Q: How does a nanobody grip greasy helices studded with lysines and arginines? That is the problem posed by this site on a bacterial DUF4760 domain-containing protein.

Target: MTLENVASTLALLGIGGLLGTYFRILWERKNSALLQKQEFKEVRYKCVIILLLAYLDFEKSKTHLHRQGRENINTLQDLEDELLTEWNNMILFASEEVLFAMKQFLKNPSYEKFIHIAINMRKDLWGGSISLKSILKMNTD

Starting nanobody: EVQLVESGGGLVQAGGSLRLSCVASGIKLDDSILAWYRQPPGNERDWVATIAGDFTAYADSVKGRFTVSRDNAKNTLYLQMNSLEPEDTATYYCWDIFNDIWGQGTLVTVSS

Co-folded model of the target and the binder:
Amino acid sequence: MTLENVASTLALLGIGGLLGTYFRILWERKNSALLQKQEFKEVRYKCVIILLLAYLDFEKSKTHLHRQGRENINTLQDLEDELLTEWNNMILFASEEVLFAMKQFLKNPSYEKFIHIAINMRKDLWGGSISLKSILKMNTD
Amino acid sequence: EVQLVESGGGLVQAGGSLRLSCVASGIKLDDSILAWYRQPPGNERDWVATIAGDFTAYADSVKGRFTVSRDNAKNTLYLQMNSLEPEDTATYYCWDIFNDIWGQGTLVTVSS
């Protein structure tokens, strides 16, 4: 339970008639569940971003990965296997565009493809405020 | 309103050091994925460094000389630039990747 959920719970205790209160609670619980689902999706995406970043600079990142309890990751291949496992798990919730972008990164890693993944994750989370055309234009400026 | 504001740029001699700051308002940086980019005069923006959580990555051209860091209490992203070379002359930008917010940039000029 986060501090934001505590505030949401307090709002649910608003006063009304028995029937009005019942429907308000159902509606607010549905909205809270949707927000929790979106929060978990965002947390998962940020965890994947960390693994992608670690892939791009593995030797520096290896020690940090071990401190975070990932002592099974000792080679770049171990990290790639972990990323493939994450990709398979993401089939359950991630957009087709995110899944495709990650597959392209795993074939031939680069910072450009890393950014492409992050932008598609942003689109999946919030509907996107930037397009690939904008990214390409910024890189050519 | 969400804003990123860079500062700390200026003129420095080769071999010198500068620390750039990027102060955020309207968002918390502690959960953000942040990058430094630079645009040399007459050229495209080049990636410099990225930070997410405790993890960092650097462009090969700056590895070992530049250090990106974050102070969550001050909601500020830093770029410590050491052993500066004339090739490091550029306008430096911070970028919050997930929120798609850029700062205005701060100019760094490295003289020989």

A: It has to cover nonpolar surface while accommodating the charges. Initially, binder F55 in CDR2 and F98 in CDR3 lie on largely hydrophobic patches, while binder D100 pairs with target R122. Numbering is sequential along each chain. All structures and binding outcomes here are computed, not measured.

Q: Binder A57 in CDR2 only grazes target L53. Does A57Y reduce affinity?

A: Yes, predicted affinity falls sharply. No reliable pose emerges, perhaps because tyrosine is too bulky here.

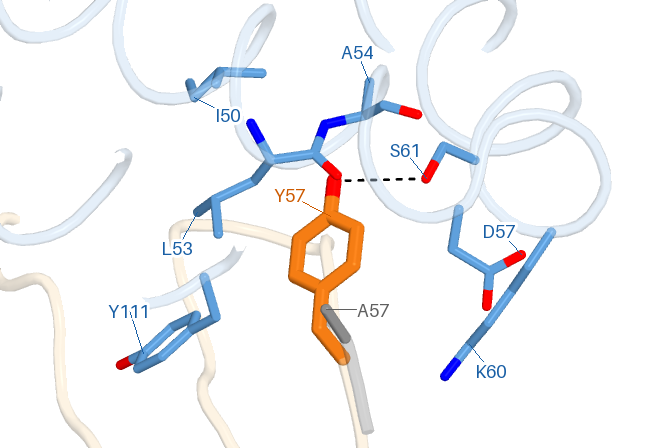
A57Y near target L53, D57 and Y111, with the old side chain gray, the new orange and target residues blue. Here and below, any dashes link polar atoms that lie close in one sampled model; only those that persist from model to model count as bonds in the text.

Q: Binder D100 lies against target R122, forming a salt bridge. Should D100G be avoided?

A: Yes, modelled binding drops steeply, leaving no trustworthy pose. Glycine removes the side chain and may also loosen CDR3.

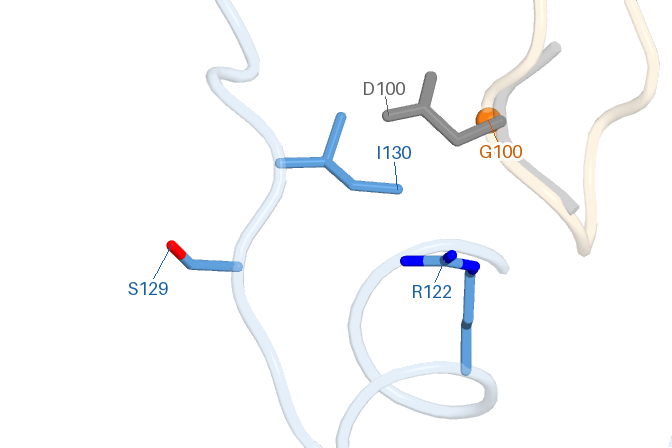
D100G beside target R122, S129 and I130.

Q: D100E keeps the charge facing target R122. Should I prioritize it?

A: No, predicted binding falls a long way, and the docking is uncertain. Side-chain length apparently matters too.

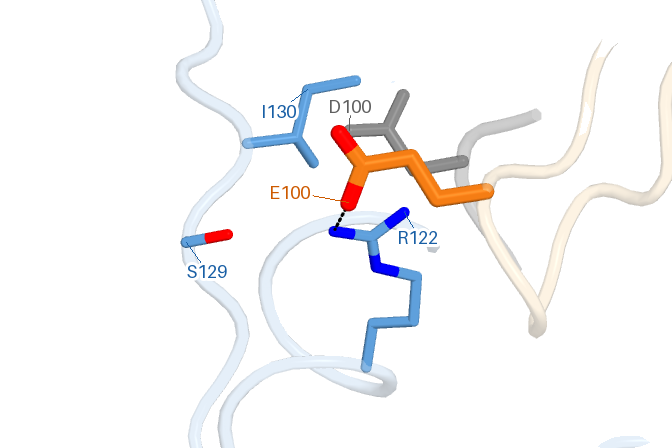
D100E beside target R122, S129 and I130.

Q: Binder F98 contacts target K46, A118, M121, L125 and W126. Give me a call on F98Q: keep, cut, or indifferent?

A: Cut; computed binding is far worse, with no dependable pose. A polar amide probably cannot replace the ring on this greasy patch.

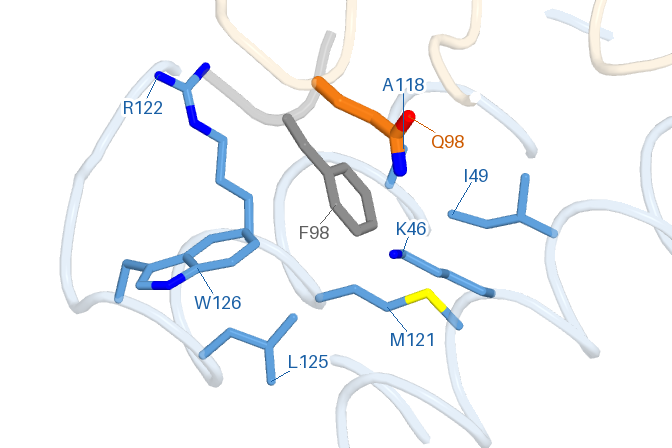
F98Q among target K46, M121, L125 and W126.

Q: Binder D54 in CDR2 just brushes target H64. Does D54E reduce affinity?

A: No, predicted affinity increases, and this variant becomes the baseline. E54 rests against target H64, hydrogen-bonds to it and forms a salt bridge with R67. The extra methylene likely brings the carboxylate within reach of both.

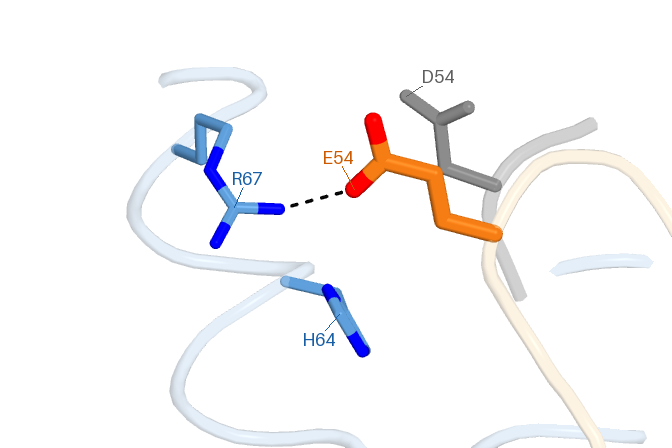
D54E beside target H64 and R67.

Q: Binder I97 in CDR3 touches target I115, and its backbone hydrogen-bonds to R122. Should I97M be avoided?

A: Yes, modelled binding drops. M97 touches target A118 instead. Binder F98 gains contact with target W126 and a backbone hydrogen bond to R122, but loses A118, M121 and L125, possibly a poor trade.

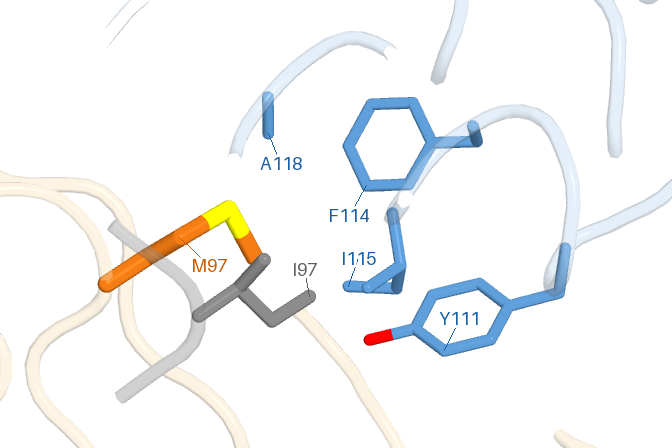
I97M near target I115 and A118.

Q: Binder E54 engages target H64 and R67. Should I prioritize E54W?

A: No, expected binding falls heavily, and no convincing pose remains. Tryptophan gives up the charge and may crowd this polar spot.

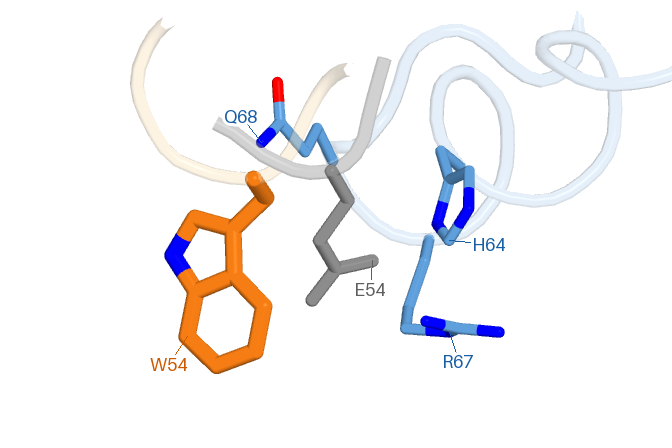
E54W beside target H64, R67 and Q68.

Q: And E54S, replacing that same partner of target H64 and R67: keep, cut, or indifferent?

A: Cut; predicted binding worsens. Serine only skims target H64 and Q68, and presumably lacks both the reach and the charge for R67.

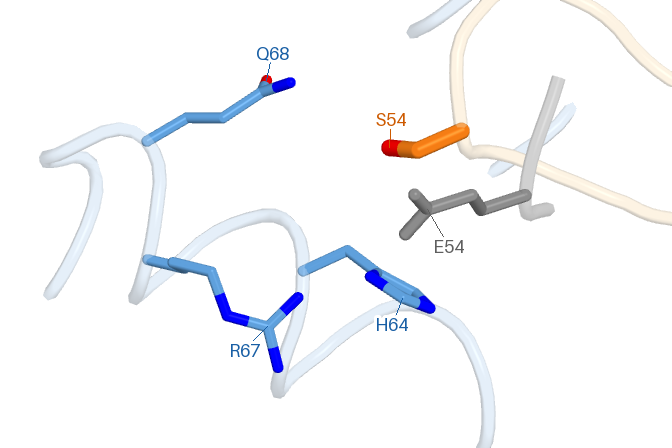
E54S beside target H64, R67 and Q68.

Q: Binder A52 in CDR2 scarcely reaches target I50 and L53. Does A52F reduce affinity?

A: No, computed affinity rises, making D54E/A52F the baseline. The ring lies against target K46, I49 and I50, probably covering surface that alanine leaves open. Binder D31 also gains a salt bridge to target K46 and binder F98 picks up target W126, while binder A57 loses target L53.

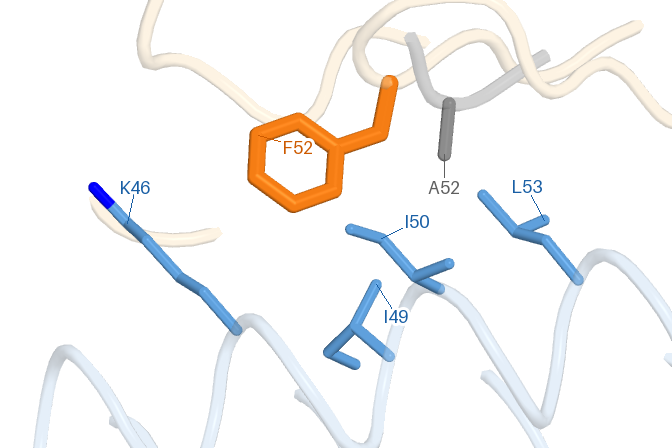
A52F among target K46, I49, I50 and L53.

Q: Binder F55 nestles among target I50, L53, A54, S61, H64, L65 and Q68. Should F55H be avoided?

A: Yes, predicted binding drops sharply, with no credible pose. Histidine is likely too small and polar for this pocket.

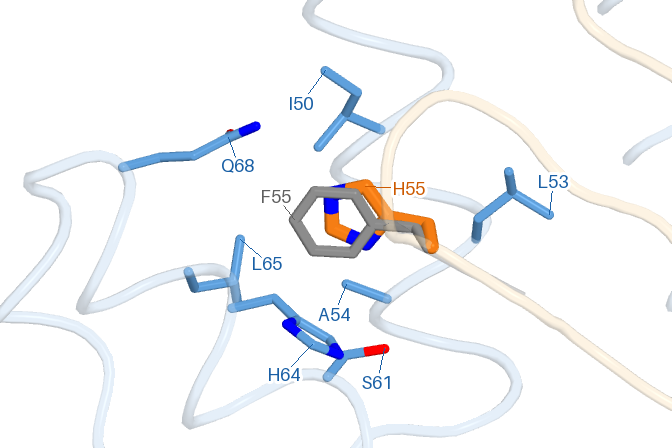
F55H laid onto the earlier design's pose, near target I50, L53, H64 and L65.

Q: In this baseline, binder D100 touches target R122 without a salt bridge. Should I prioritize D100E here?

A: No, modelled binding falls, even though E100 forms that bridge and touches target I130. Binder F98 gains target R122 but loses M121 and L125, so the longer side chain may displace the loop.

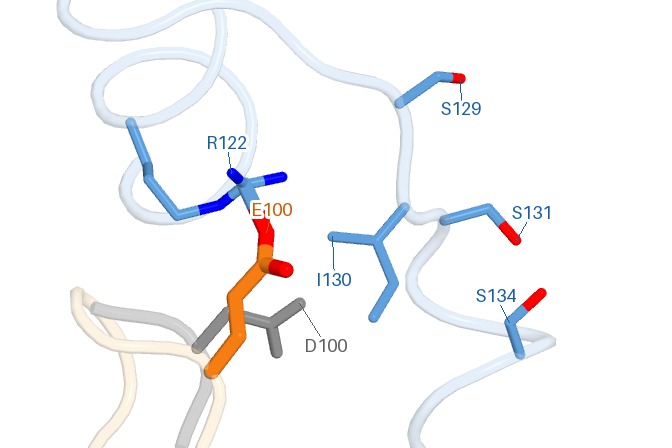
D100E near target R122, I130 and S134.

Q: Binder I97 now only grazes target Y111, I115, A118 and R122. Your call on I97V?

A: Keep; predicted binding improves, and the baseline becomes D54E/A52F/I97V. V97 contacts target I115 and makes a backbone hydrogen bond to R122, suggesting a better-seated loop. Binder F98 trades target A118 and M121 for I49, and binder D31 loses its backbone hydrogen bond to target K46.

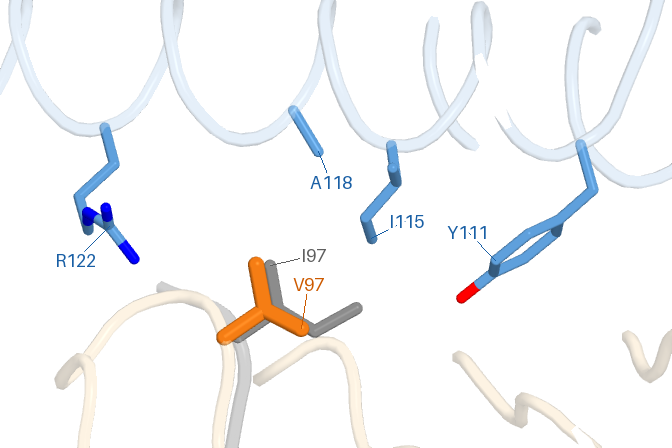
I97V among target Y111, I115, A118 and R122.

Q: With binder V97 against target I115 and bonded to R122, does V97L reduce affinity?

A: No, computed affinity seems steady, and valine stays. L97 retains the backbone bond and touches target A118 and R122. Binder Y37 gains target I135, and binder W95 trades target I119 for I130 and I135, but binder D100 loses target R122. These changes may cancel out.

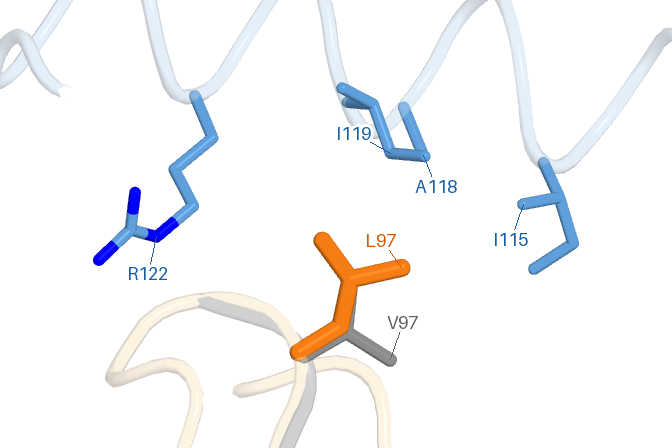
V97L near target I115, A118 and R122, with the old binder laid onto the new pose.

Q: Binder G53 in CDR2 has no consistent target contact. Should G53E be avoided?

A: Not necessarily; it is predicted to be about neutral, so glycine stays. E53 hydrogen-bonds to target Q68, perhaps only repaying the cost of shedding water.

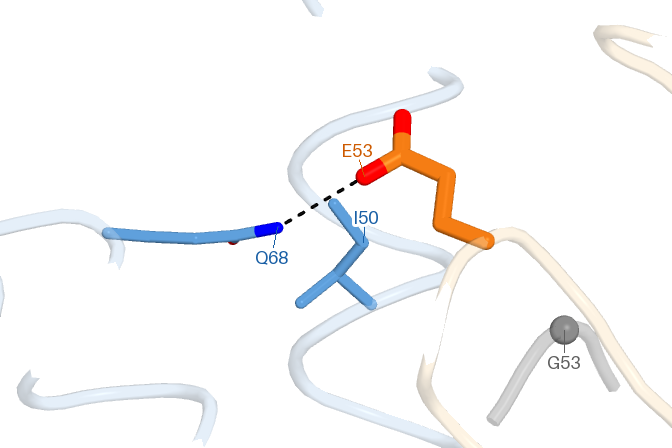
G53E beside target I50 and Q68.

Q: Binder D100 has its salt bridge to target R122 in this baseline. Should I prioritize D100Q?

A: No, expected binding falls. Q100 touches target R122 and I130, but the missing charge is the likely cost. The backbone bond to target R122 also passes from binder V97 to F98.

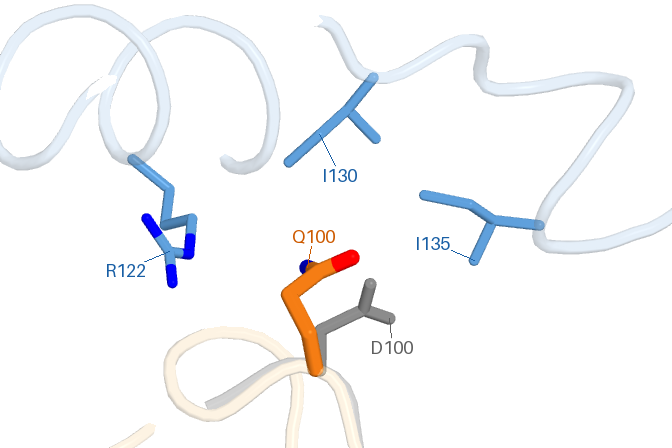
D100Q near target R122, I130 and I135, with the old binder laid onto the new pose.

Q: Binder F52 covers target K46, I49 and I50. Keep, cut, or indifferent on F52D?

A: Cut; modelled binding is much worse, with no reliable pose. Despite the nearby lysine, a carboxylate probably fits poorly against two isoleucines.

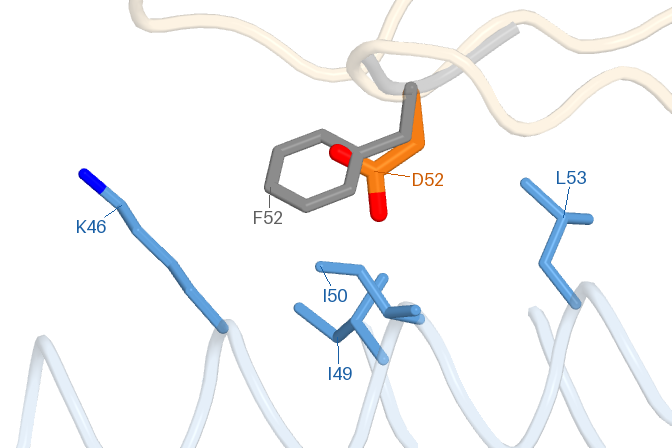
F52D laid onto the earlier design's pose, near target K46, I49 and I50.

Q: Which design comes out best overall?

A: A52F/D54E/I97V, which has a confidently modelled interface and is predicted to bind far better than the start.

Its sequence: EVQLVESGGGLVQAGGSLRLSCVASGIKLDDSILAWYRQPPGNERDWVATIFGEFTAYADSVKGRFTVSRDNAKNTLYLQMNSLEPEDTATYYCWDVFNDIWGQGTLVTVSS

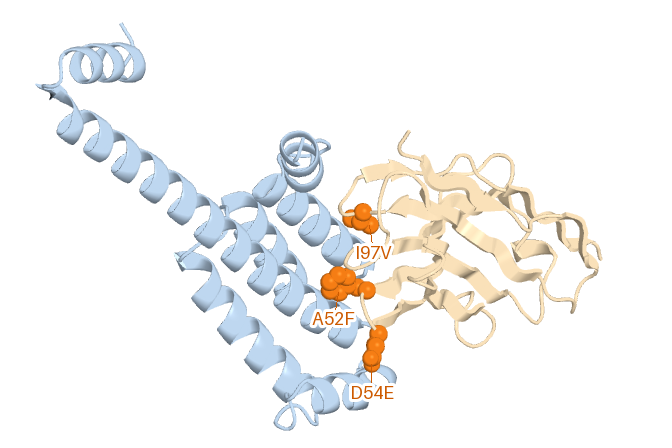
The whole final complex, with the target pale blue, the binder pale orange and the mutated side chains as orange spheres.

Q: What does this target want from a binder?

A: The predictions favor phenylalanine at binder positions 52, 55 and 98, covering the nonpolar surface around target I49, I50, L53 and W126. They also favor acids of particular lengths: glutamate at 54 for target H64 and R67, and aspartate at 100 for target R122. Position 97 does best with valine or leucine. Binder D31 supports these at target K46, as do binder W47 and T50 at target Y111.

They disfavor polar replacements for the three rings, tyrosine at 57, methionine at 97, serine or tryptophan at 54, and glycine, glutamate or glutamine at 100. An added hydrogen bond or salt bridge does not by itself mean better predicted binding, so check what the neighboring residues lose.